Designing a nanobody against a PadR domain

The target is the transcription regulator PadR N-terminal domain-containing protein from Sphaerisporangium. Its site sets greasy leucines and aromatic tyrosines among charged arginines and acidic residues, so a binder must cover nonpolar surface without burying unpaired charges.

Target sequence: MPGTYFLDHHDREVLAVLERGPLYGYLIMEALRLRAGEELDLPTGGLYPILRRLERLGYVRSAWVALDGRHRRTYELTEMGRQAHVR

Starting nanobody: QVQLQESGGGLVQAGGSLRLSCAASGIILSKILSAWYRQTPGKQRERIAIILPNGITFYVDSVKGRFTISRDDAKNTMYLQMNSLIPEDTAVYYCNLKDIDGGPPEQFWGRGTQVTVSS

The two are predicted to dock like this:
């Protein structure tokens, strides 16, 4: 894909919590809360629109994983996402 | 059915080190949120270190740089390496496991291990 997209603060926070490997969405939210302390400020619609956008742009990919008889959607950085990750 | 076995506490001189262990059975640590807490008499239990399934860690300021949380997935055991100990670190240390999956969360506590830092 041509071009590089500018990542805002929330995008960068999501990339940071995935730096060590995949998490499912509930744990991503918990990690964001832990990074922000008690003043987490997400845009309208919360975490999942951010994840969907990052996936469409190629920074994140997701997969359904069967875990203990349940299906959960996990998210991880792509190589492009790892290269873009800066604190 | 979940069993937590803490070890590694004891008496240590200021400036010394200890390594705490929390061995778990009946729950897989690499799939849940794991944490260490501590409590001094008369105070509320304080969460001091957290490790997520993907290995990301968080620490409170009072232990940052001195304590390291880690996990050995093959042994299903969580650790807390405690360096540069000071008397203010004297407390009962607890391991805590939290299974969060979108339903009601389940939480499990160890029995605690005493750490005493002499001046």
């Amino acid at each position: 894909m041509p071009g590089t997209y500018f990542l805002d603060h929330h995008d960068r926070e999501v990339l940071a919590v995935l730096e060590r490997g995949p998490l499912y969405g509930y744990l991503i939210m918990e990690a964001l809360r832990l990074r922000a302390g008690e003043e987490l400020d997400l845009p309208t619609g919360g975490l999942y629109p951010i994840l969907r956008r990052l996936e469409r742009l190629g920074y994140v990919r997701s997969a359904w994983v069967a875990l203990d008889g349940r299906h959960r959607r996990t998210y991880e950085l792509t190589e492009m996402g790892r290269q873009a990750h800066v604190r | 059915q979940v069993q937590l076995q803490e070890s590694g506490g004891g008496l240590v001189q200021a400036g010394g080190s200890l390594r705490l262990s929390c061995a778990a059975s009946g729950i897989i640590l690499s799939k849940i949120l794991s944490a260490w807490y501590r409590q001094t008499p008369g105070k509320q239990r304080e969460r001091i270190a957290i490790i997520l399934p993907n290995g990301i860690t968080f620490y409170v300021d009072s232990v940052k740089g001195r304590f390291t949380i880690s996990r050995d997935d093959a042994k299903n055991t969580m650790y807390l390496q405690m360096n540069s100990l000071i008397p203010e670190d004297t407390a009962v240390y607890y391991c805590n496991l939290k299974d969060i999956d979108g339903g009601p969360p389940e939480q499990f506590w160890g029995r605690g291990t005493q750490v005493t830092v002499s001046s």

All structures and binding effects here are computed, not measured. Numbering is sequential along each chain, not an antibody scheme. Each candidate carries one mutation in the nanobody and is compared with the parent, the best design so far.

1. Q: Leu52 in CDR2 rests against the target's Leu23 and Ala31. Does Leu52 to Val compromise recognition? A: No, predicted recognition improves, and this becomes the parent. The pose shifts, and Val52 meets the target's Leu27. The binder's Arg47 gains a salt bridge to Glu30 and contact with Leu34, its Lys31 leans on Asp68 instead of Leu67, and its Asn54 loses hydrogen bonds to the Val17 and Gly21 backbones. The shorter side chain probably lets the nanobody settle differently.

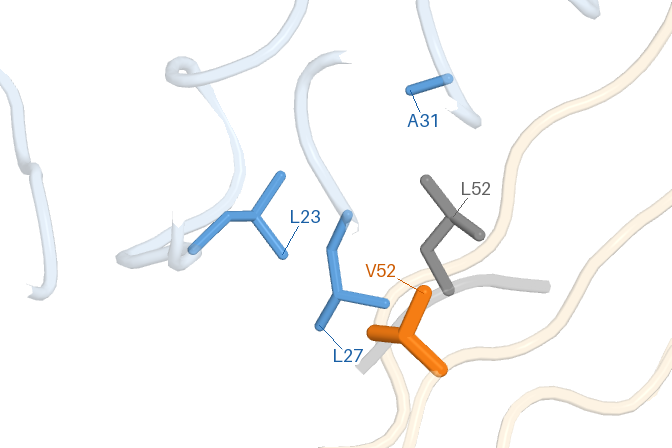
Leu52 to Val near the target's Leu23, Leu27 and Ala31, with the old side chain gray, the new one orange and target residues blue. Here and below, any dashes link polar atoms that lie close in one sampled model; the description keeps to bonds found in a majority of the models.

2. Q: Thr57 in CDR2 grazes the target's Arg20. Is Thr57 to Glu positive, negative or null for affinity? A: Null, most likely, in the prediction, so the parent stays. Glu57 also only grazes Arg20, and the opposite charges form no salt bridge.

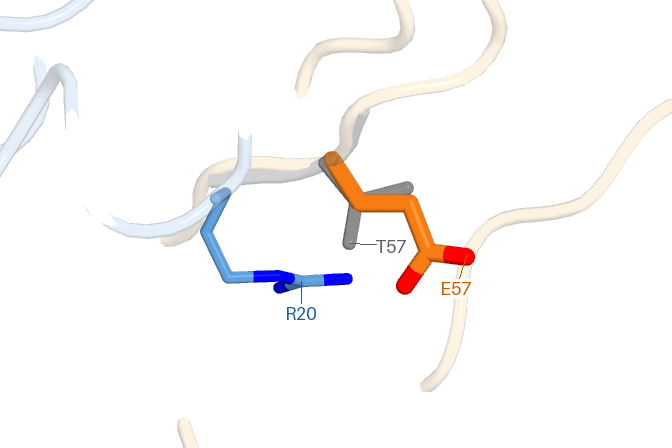
Thr57 to Glu beside the target's Arg20.

3. Q: Phe58 in CDR2 lies on the target's Val17, Leu23 and Ala31. How does Phe58 to Tyr affect recognition? A: Predicted recognition suffers badly, and no reliable pose emerges. The added hydroxyl may lack room or a partner on this nonpolar patch.

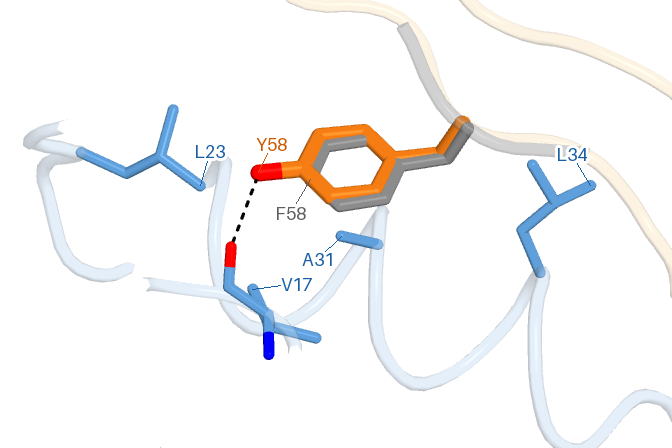
Phe58 to Tyr with the target's Val17, Leu23, Ala31 and Leu34.

4. Q: Does Thr57 to Ile, at that light contact with the target's Arg20, undermine what the parent does well? A: Yes, severely, in the model, which cannot place the binder with confidence. Since glutamate is tolerated, the position may prefer polar residues, though so faint a contact explains little.

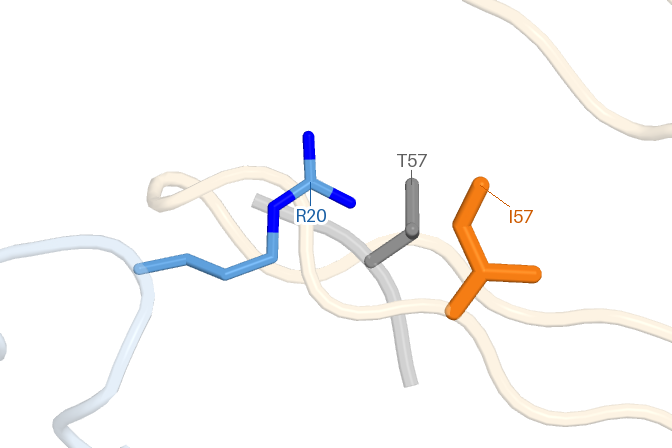
Thr57 to Ile beside the target's Arg20.

5. Q: Leu33 in CDR1 presses on the target's Glu30. Is the interaction likely to be reinforced by Leu33 to Phe? A: No, it is predicted to be greatly weakened, with the pose left uncertain. A rigid ring may not fit where leucine meets the target helix.

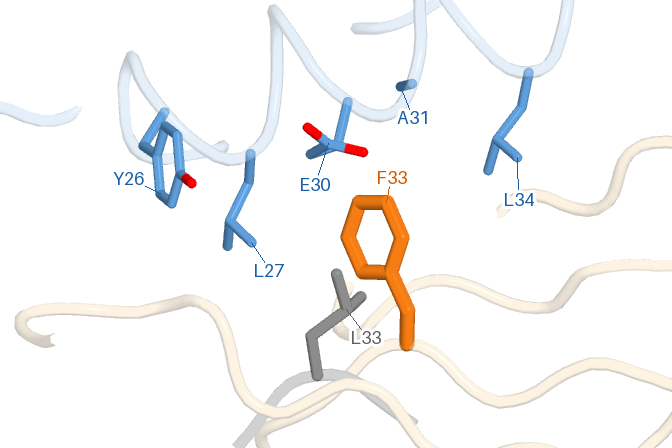
Leu33 to Phe with the target's Tyr26, Leu27, Glu30, Ala31 and Leu34.

6. Q: Ile50 in CDR2 contacts the target's Leu34. Does Ile50 to His give the target a stronger partner? A: No, a far weaker one is predicted, with no dependable pose. A polar ring is probably a poor replacement for hydrocarbon against leucine.

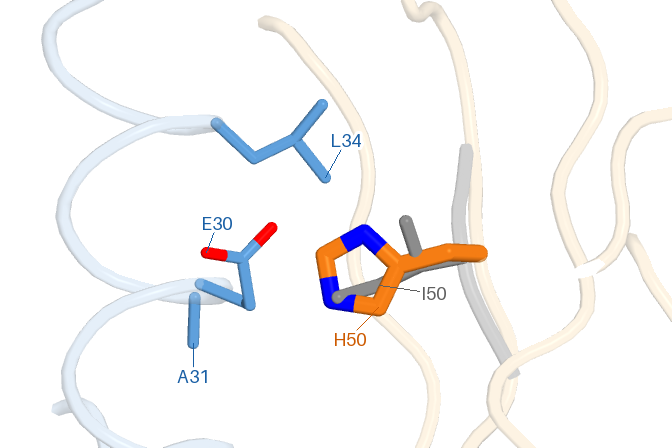
Ile50 to His, laid onto the parent's pose, with the target's Glu30, Ala31 and Leu34.

7. Q: Tyr59 in CDR2 just brushes the target's Leu34. Does Tyr59 to Arg compromise recognition? A: Yes, predicted recognition falls sharply, and the placement becomes doubtful. The contacts do not explain this, though the tyrosine may support the nanobody's own structure.

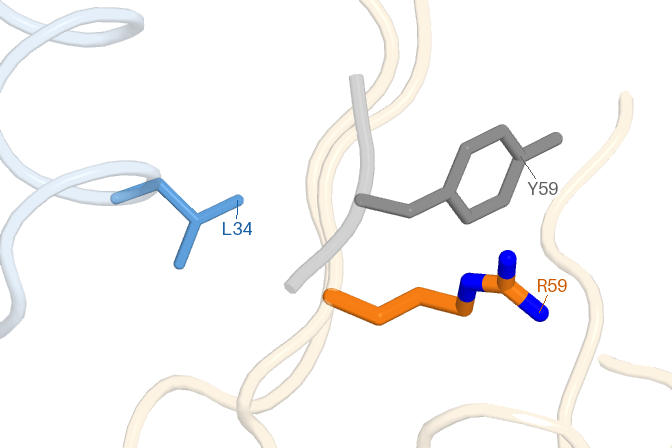
Tyr59 to Arg near the target's Leu34.

8. Q: How does Phe58 to Leu, over the target's Val17, Leu23 and Ala31, rate for affinity? A: Strongly negative in the prediction, with no convincing pose. Tyrosine and leucine both fare poorly, suggesting that the patch needs a ring that is both broad and wholly nonpolar.

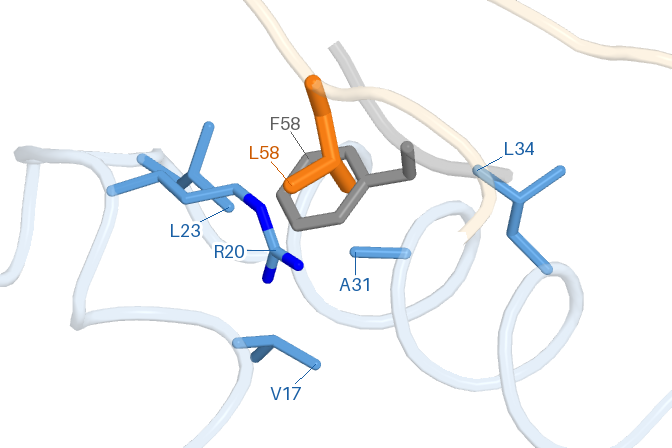
Phe58 to Leu with the target's Val17, Arg20, Leu23, Ala31 and Leu34.

9. Q: Ile56 in CDR2 sits against the target's Arg20 and Gly21. What does Ile56 to Met do to recognition? A: Predicted recognition suffers greatly, and the complex has no settled arrangement. Flexible methionine may brace this target loop less well than compact, branched isoleucine.

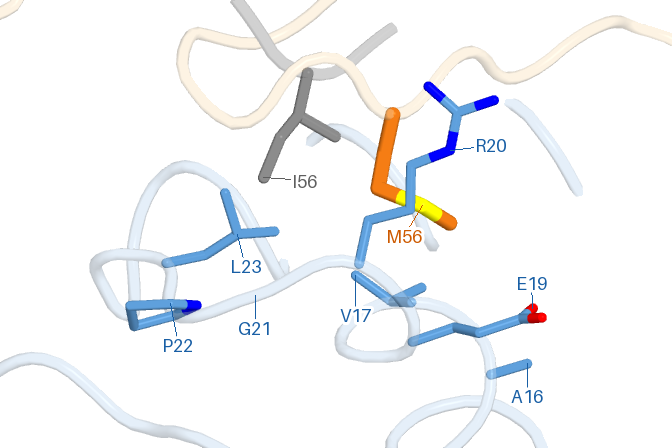
Ile56 to Met near the target's Val17, Glu19, Arg20, Gly21 and Pro22.

10. Q: Pro53 in CDR2 lightly touches the target's Leu27. Does Pro53 to Asp undermine the parent's binding? A: Yes, predicted binding is weaker. Asp53 only skims the target's Tyr24, Leu27 and Arg72. The binder's Lys31 loses its packing and salt bridge with Asp68, and its Ile100 loses a backbone hydrogen bond to Arg72. Giving up proline's rigidity may unsettle the neighboring loops.

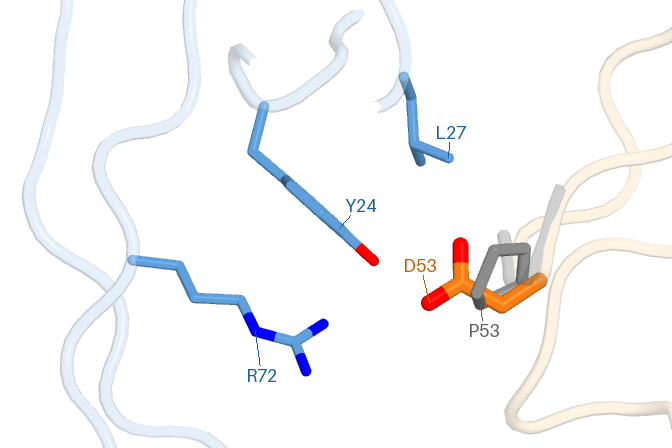
Pro53 to Asp with the target's Tyr24, Leu27 and Arg72.

11. Q: Ile100 in CDR3 nestles against the target's Tyr24 and Tyr26, and its backbone hydrogen-bonds to Arg72. Is Ile100 to Gln likely to reinforce the interaction? A: No, the model predicts a large loss and finds no trustworthy pose. Glutamine could keep the backbone bond, so the likely cost is lost nonpolar contact with the rings.

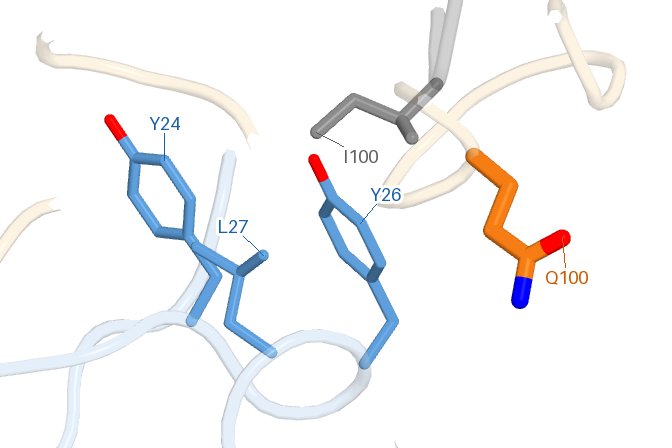
Ile100 to Gln with the target's Tyr24, Tyr26 and Leu27.

12. Q: Does Leu33 to Met, against the target's Glu30, make a stronger partner? A: No, a weaker one is predicted, although Met33 keeps that contact. Methionine may adapt better than phenylalanine while still filling the space less well than leucine.

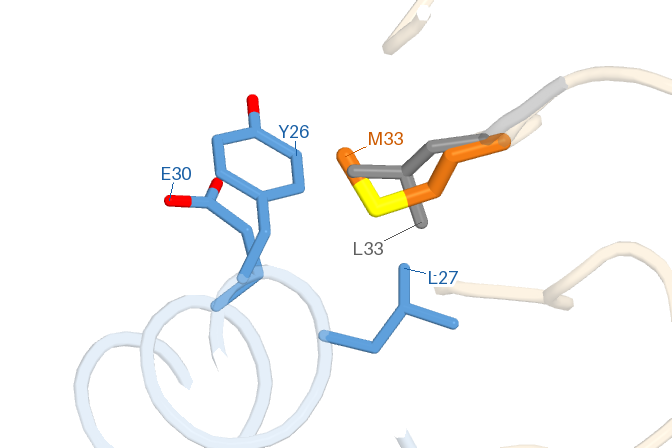
Leu33 to Met with the target's Tyr26, Leu27 and Glu30.

13. Q: Val52 rests on the target's Leu27. Does Val52 to Ile compromise recognition? A: Yes, heavily, in the prediction, and no clear pose remains. Isoleucine and leucine are each a carbon larger than valine and both do worse, which points to limited room.

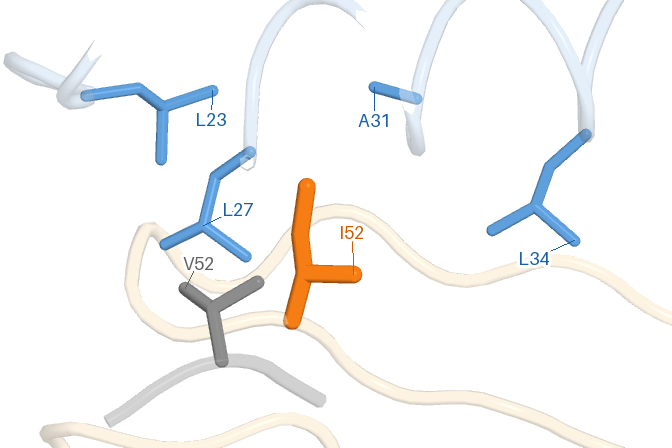
Val52 to Ile with the target's Leu23, Leu27, Ala31 and Leu34.

14. Q: Asn54 in CDR2 now hydrogen-bonds to the backbone of the target's Pro22. Is Asn54 to Ser positive, negative or null for affinity? A: Positive, the model predicts, and this becomes the parent. Ser54 makes no lasting target contact, so contacts do not explain the gain. A smaller residue may simply ease the loop's fit.

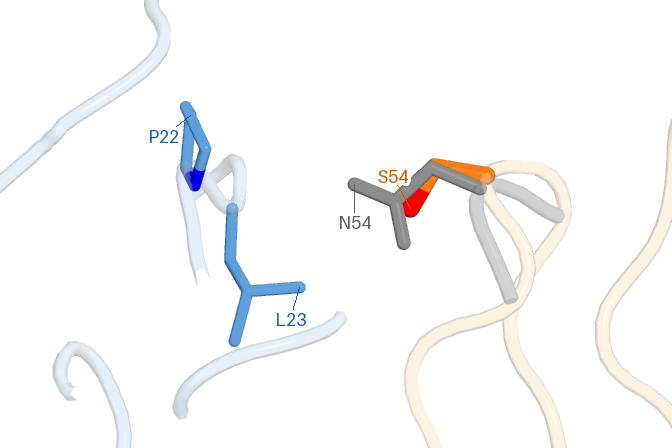
Asn54 to Ser near the target's Pro22 and Leu23.

15. Q: How does Pro53 to Trp, where proline grazes the target's Leu27, affect recognition? A: Predicted recognition suffers severely, with no credible pose. As with aspartate, proline's constraint is gone, and the large ring may add crowding.

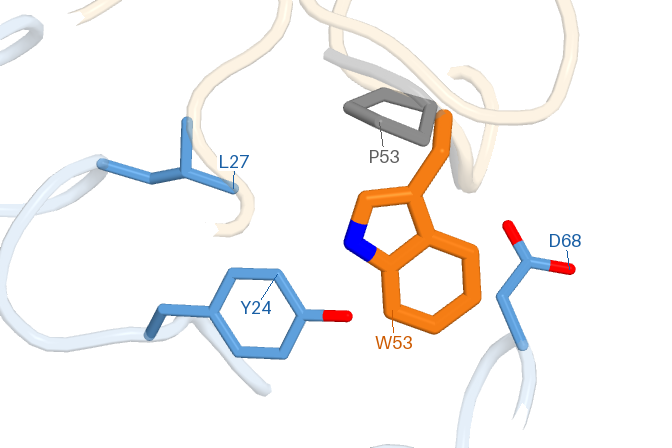
Pro53 to Trp with the target's Tyr24, Leu27 and Asp68.

16. Q: The binder's Ser34 in CDR1 has no persistent target contact. Does Ser34 to Gly undermine the parent's binding? A: No, it keeps pace in the prediction, and the parent stays. Gly34 also stays clear of the target. The binder's Ile100 loses contact with Tyr24 at no evident cost.

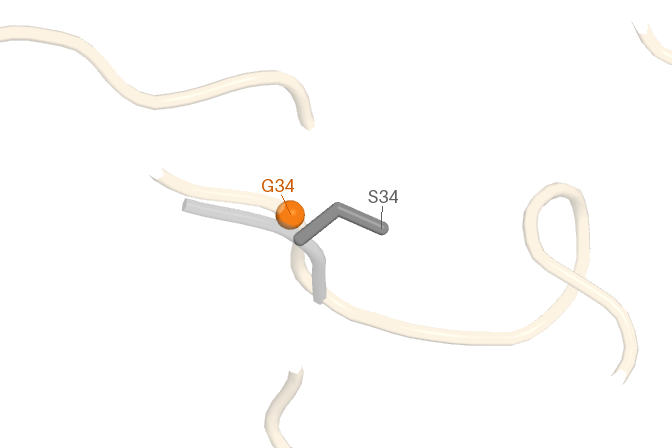
Ser34 to Gly, with no target residue close enough to draw.

17. Q: Asp101 in CDR3 starts out salt-bridged to the target's Arg70 and Arg72 but only brushes them in the parent. Is Asp101 to Asn likely to reinforce the interaction? A: Yes, it is predicted to be stronger, and this becomes the parent. Asn101 skims both arginines and the target's Asp68, while the binder's Ile100 loses contact with Tyr24. With the salt bridges already gone, removing the charge may relieve repulsion from Asp68.

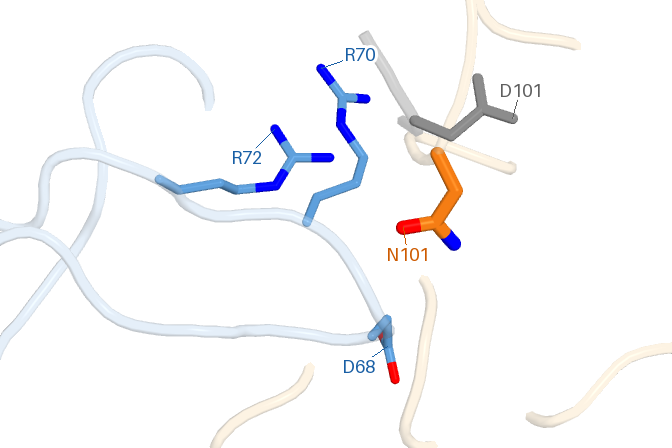
Asp101 to Asn with the target's Asp68, Arg70 and Arg72.

18. Q: Asn101 lightly touches the target's Asp68, Arg70 and Arg72. Does Asn101 to Thr make a stronger partner? A: No, an equivalent one is predicted, and the parent stays. Thr101 settles against Asp68, and the binder's Lys31 gains a salt bridge to that residue. Either neutral polar side chain seems to serve.

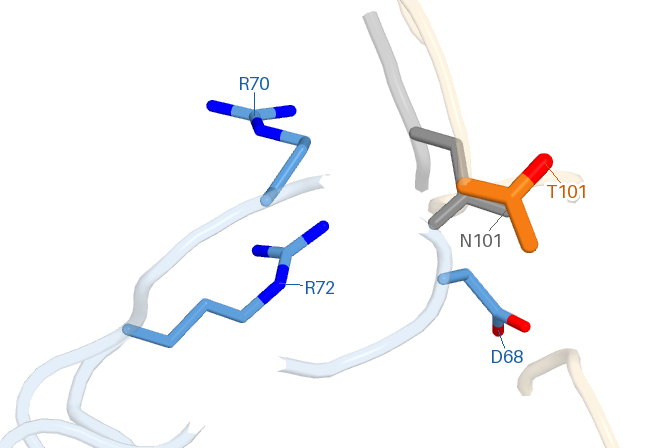
Asn101 to Thr with the target's Asp68, Arg70 and Arg72.

The best design overall is candidate 17, carrying Leu52 to Val, Asn54 to Ser and Asp101 to Asn. It is predicted to bind far better than the start, with a confidently modelled interface.

Final sequence: QVQLQESGGGLVQAGGSLRLSCAASGIILSKILSAWYRQTPGKQRERIAIIVPSGITFYVDSVKGRFTISRDDAKNTMYLQMNSLIPEDTAVYYCNLKDINGGPPEQFWGRGTQVTVSS

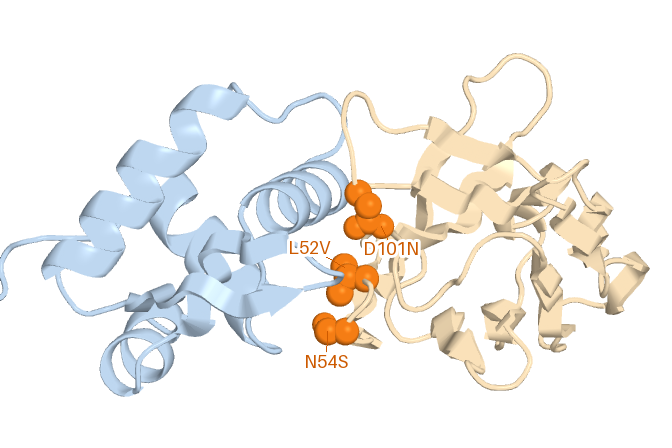
The final complex, with the target pale blue, the binder pale orange and side chains that differ from the start as orange spheres.

For this target, the predictions favor a closely fitted nonpolar surface on the binder. Phe58 covers the target's Val17, Leu23 and Ala31, and small Val52 meets Leu27. Branched hydrocarbons suit the other main contacts: Ile50 on Glu30 and Leu34, Leu33 on Glu30, Ile56 on Arg20 and Gly21, and Ile100 on Tyr26, with its backbone bonded to Arg72. The binder's Arg47 pairs with the target's Glu30 and its Lys31 rests on Asp68, though neither is tested by mutation.

At the binder's edges, the predictions favor small serine at 54, a neutral polar residue at 101, and keeping Pro53 and Tyr59. They argue against isoleucine at 57, extra bulk at 33 or 52, polar groups at 50, 58 or 100, and even mild swaps such as methionine at 33 or 56 and leucine at 58.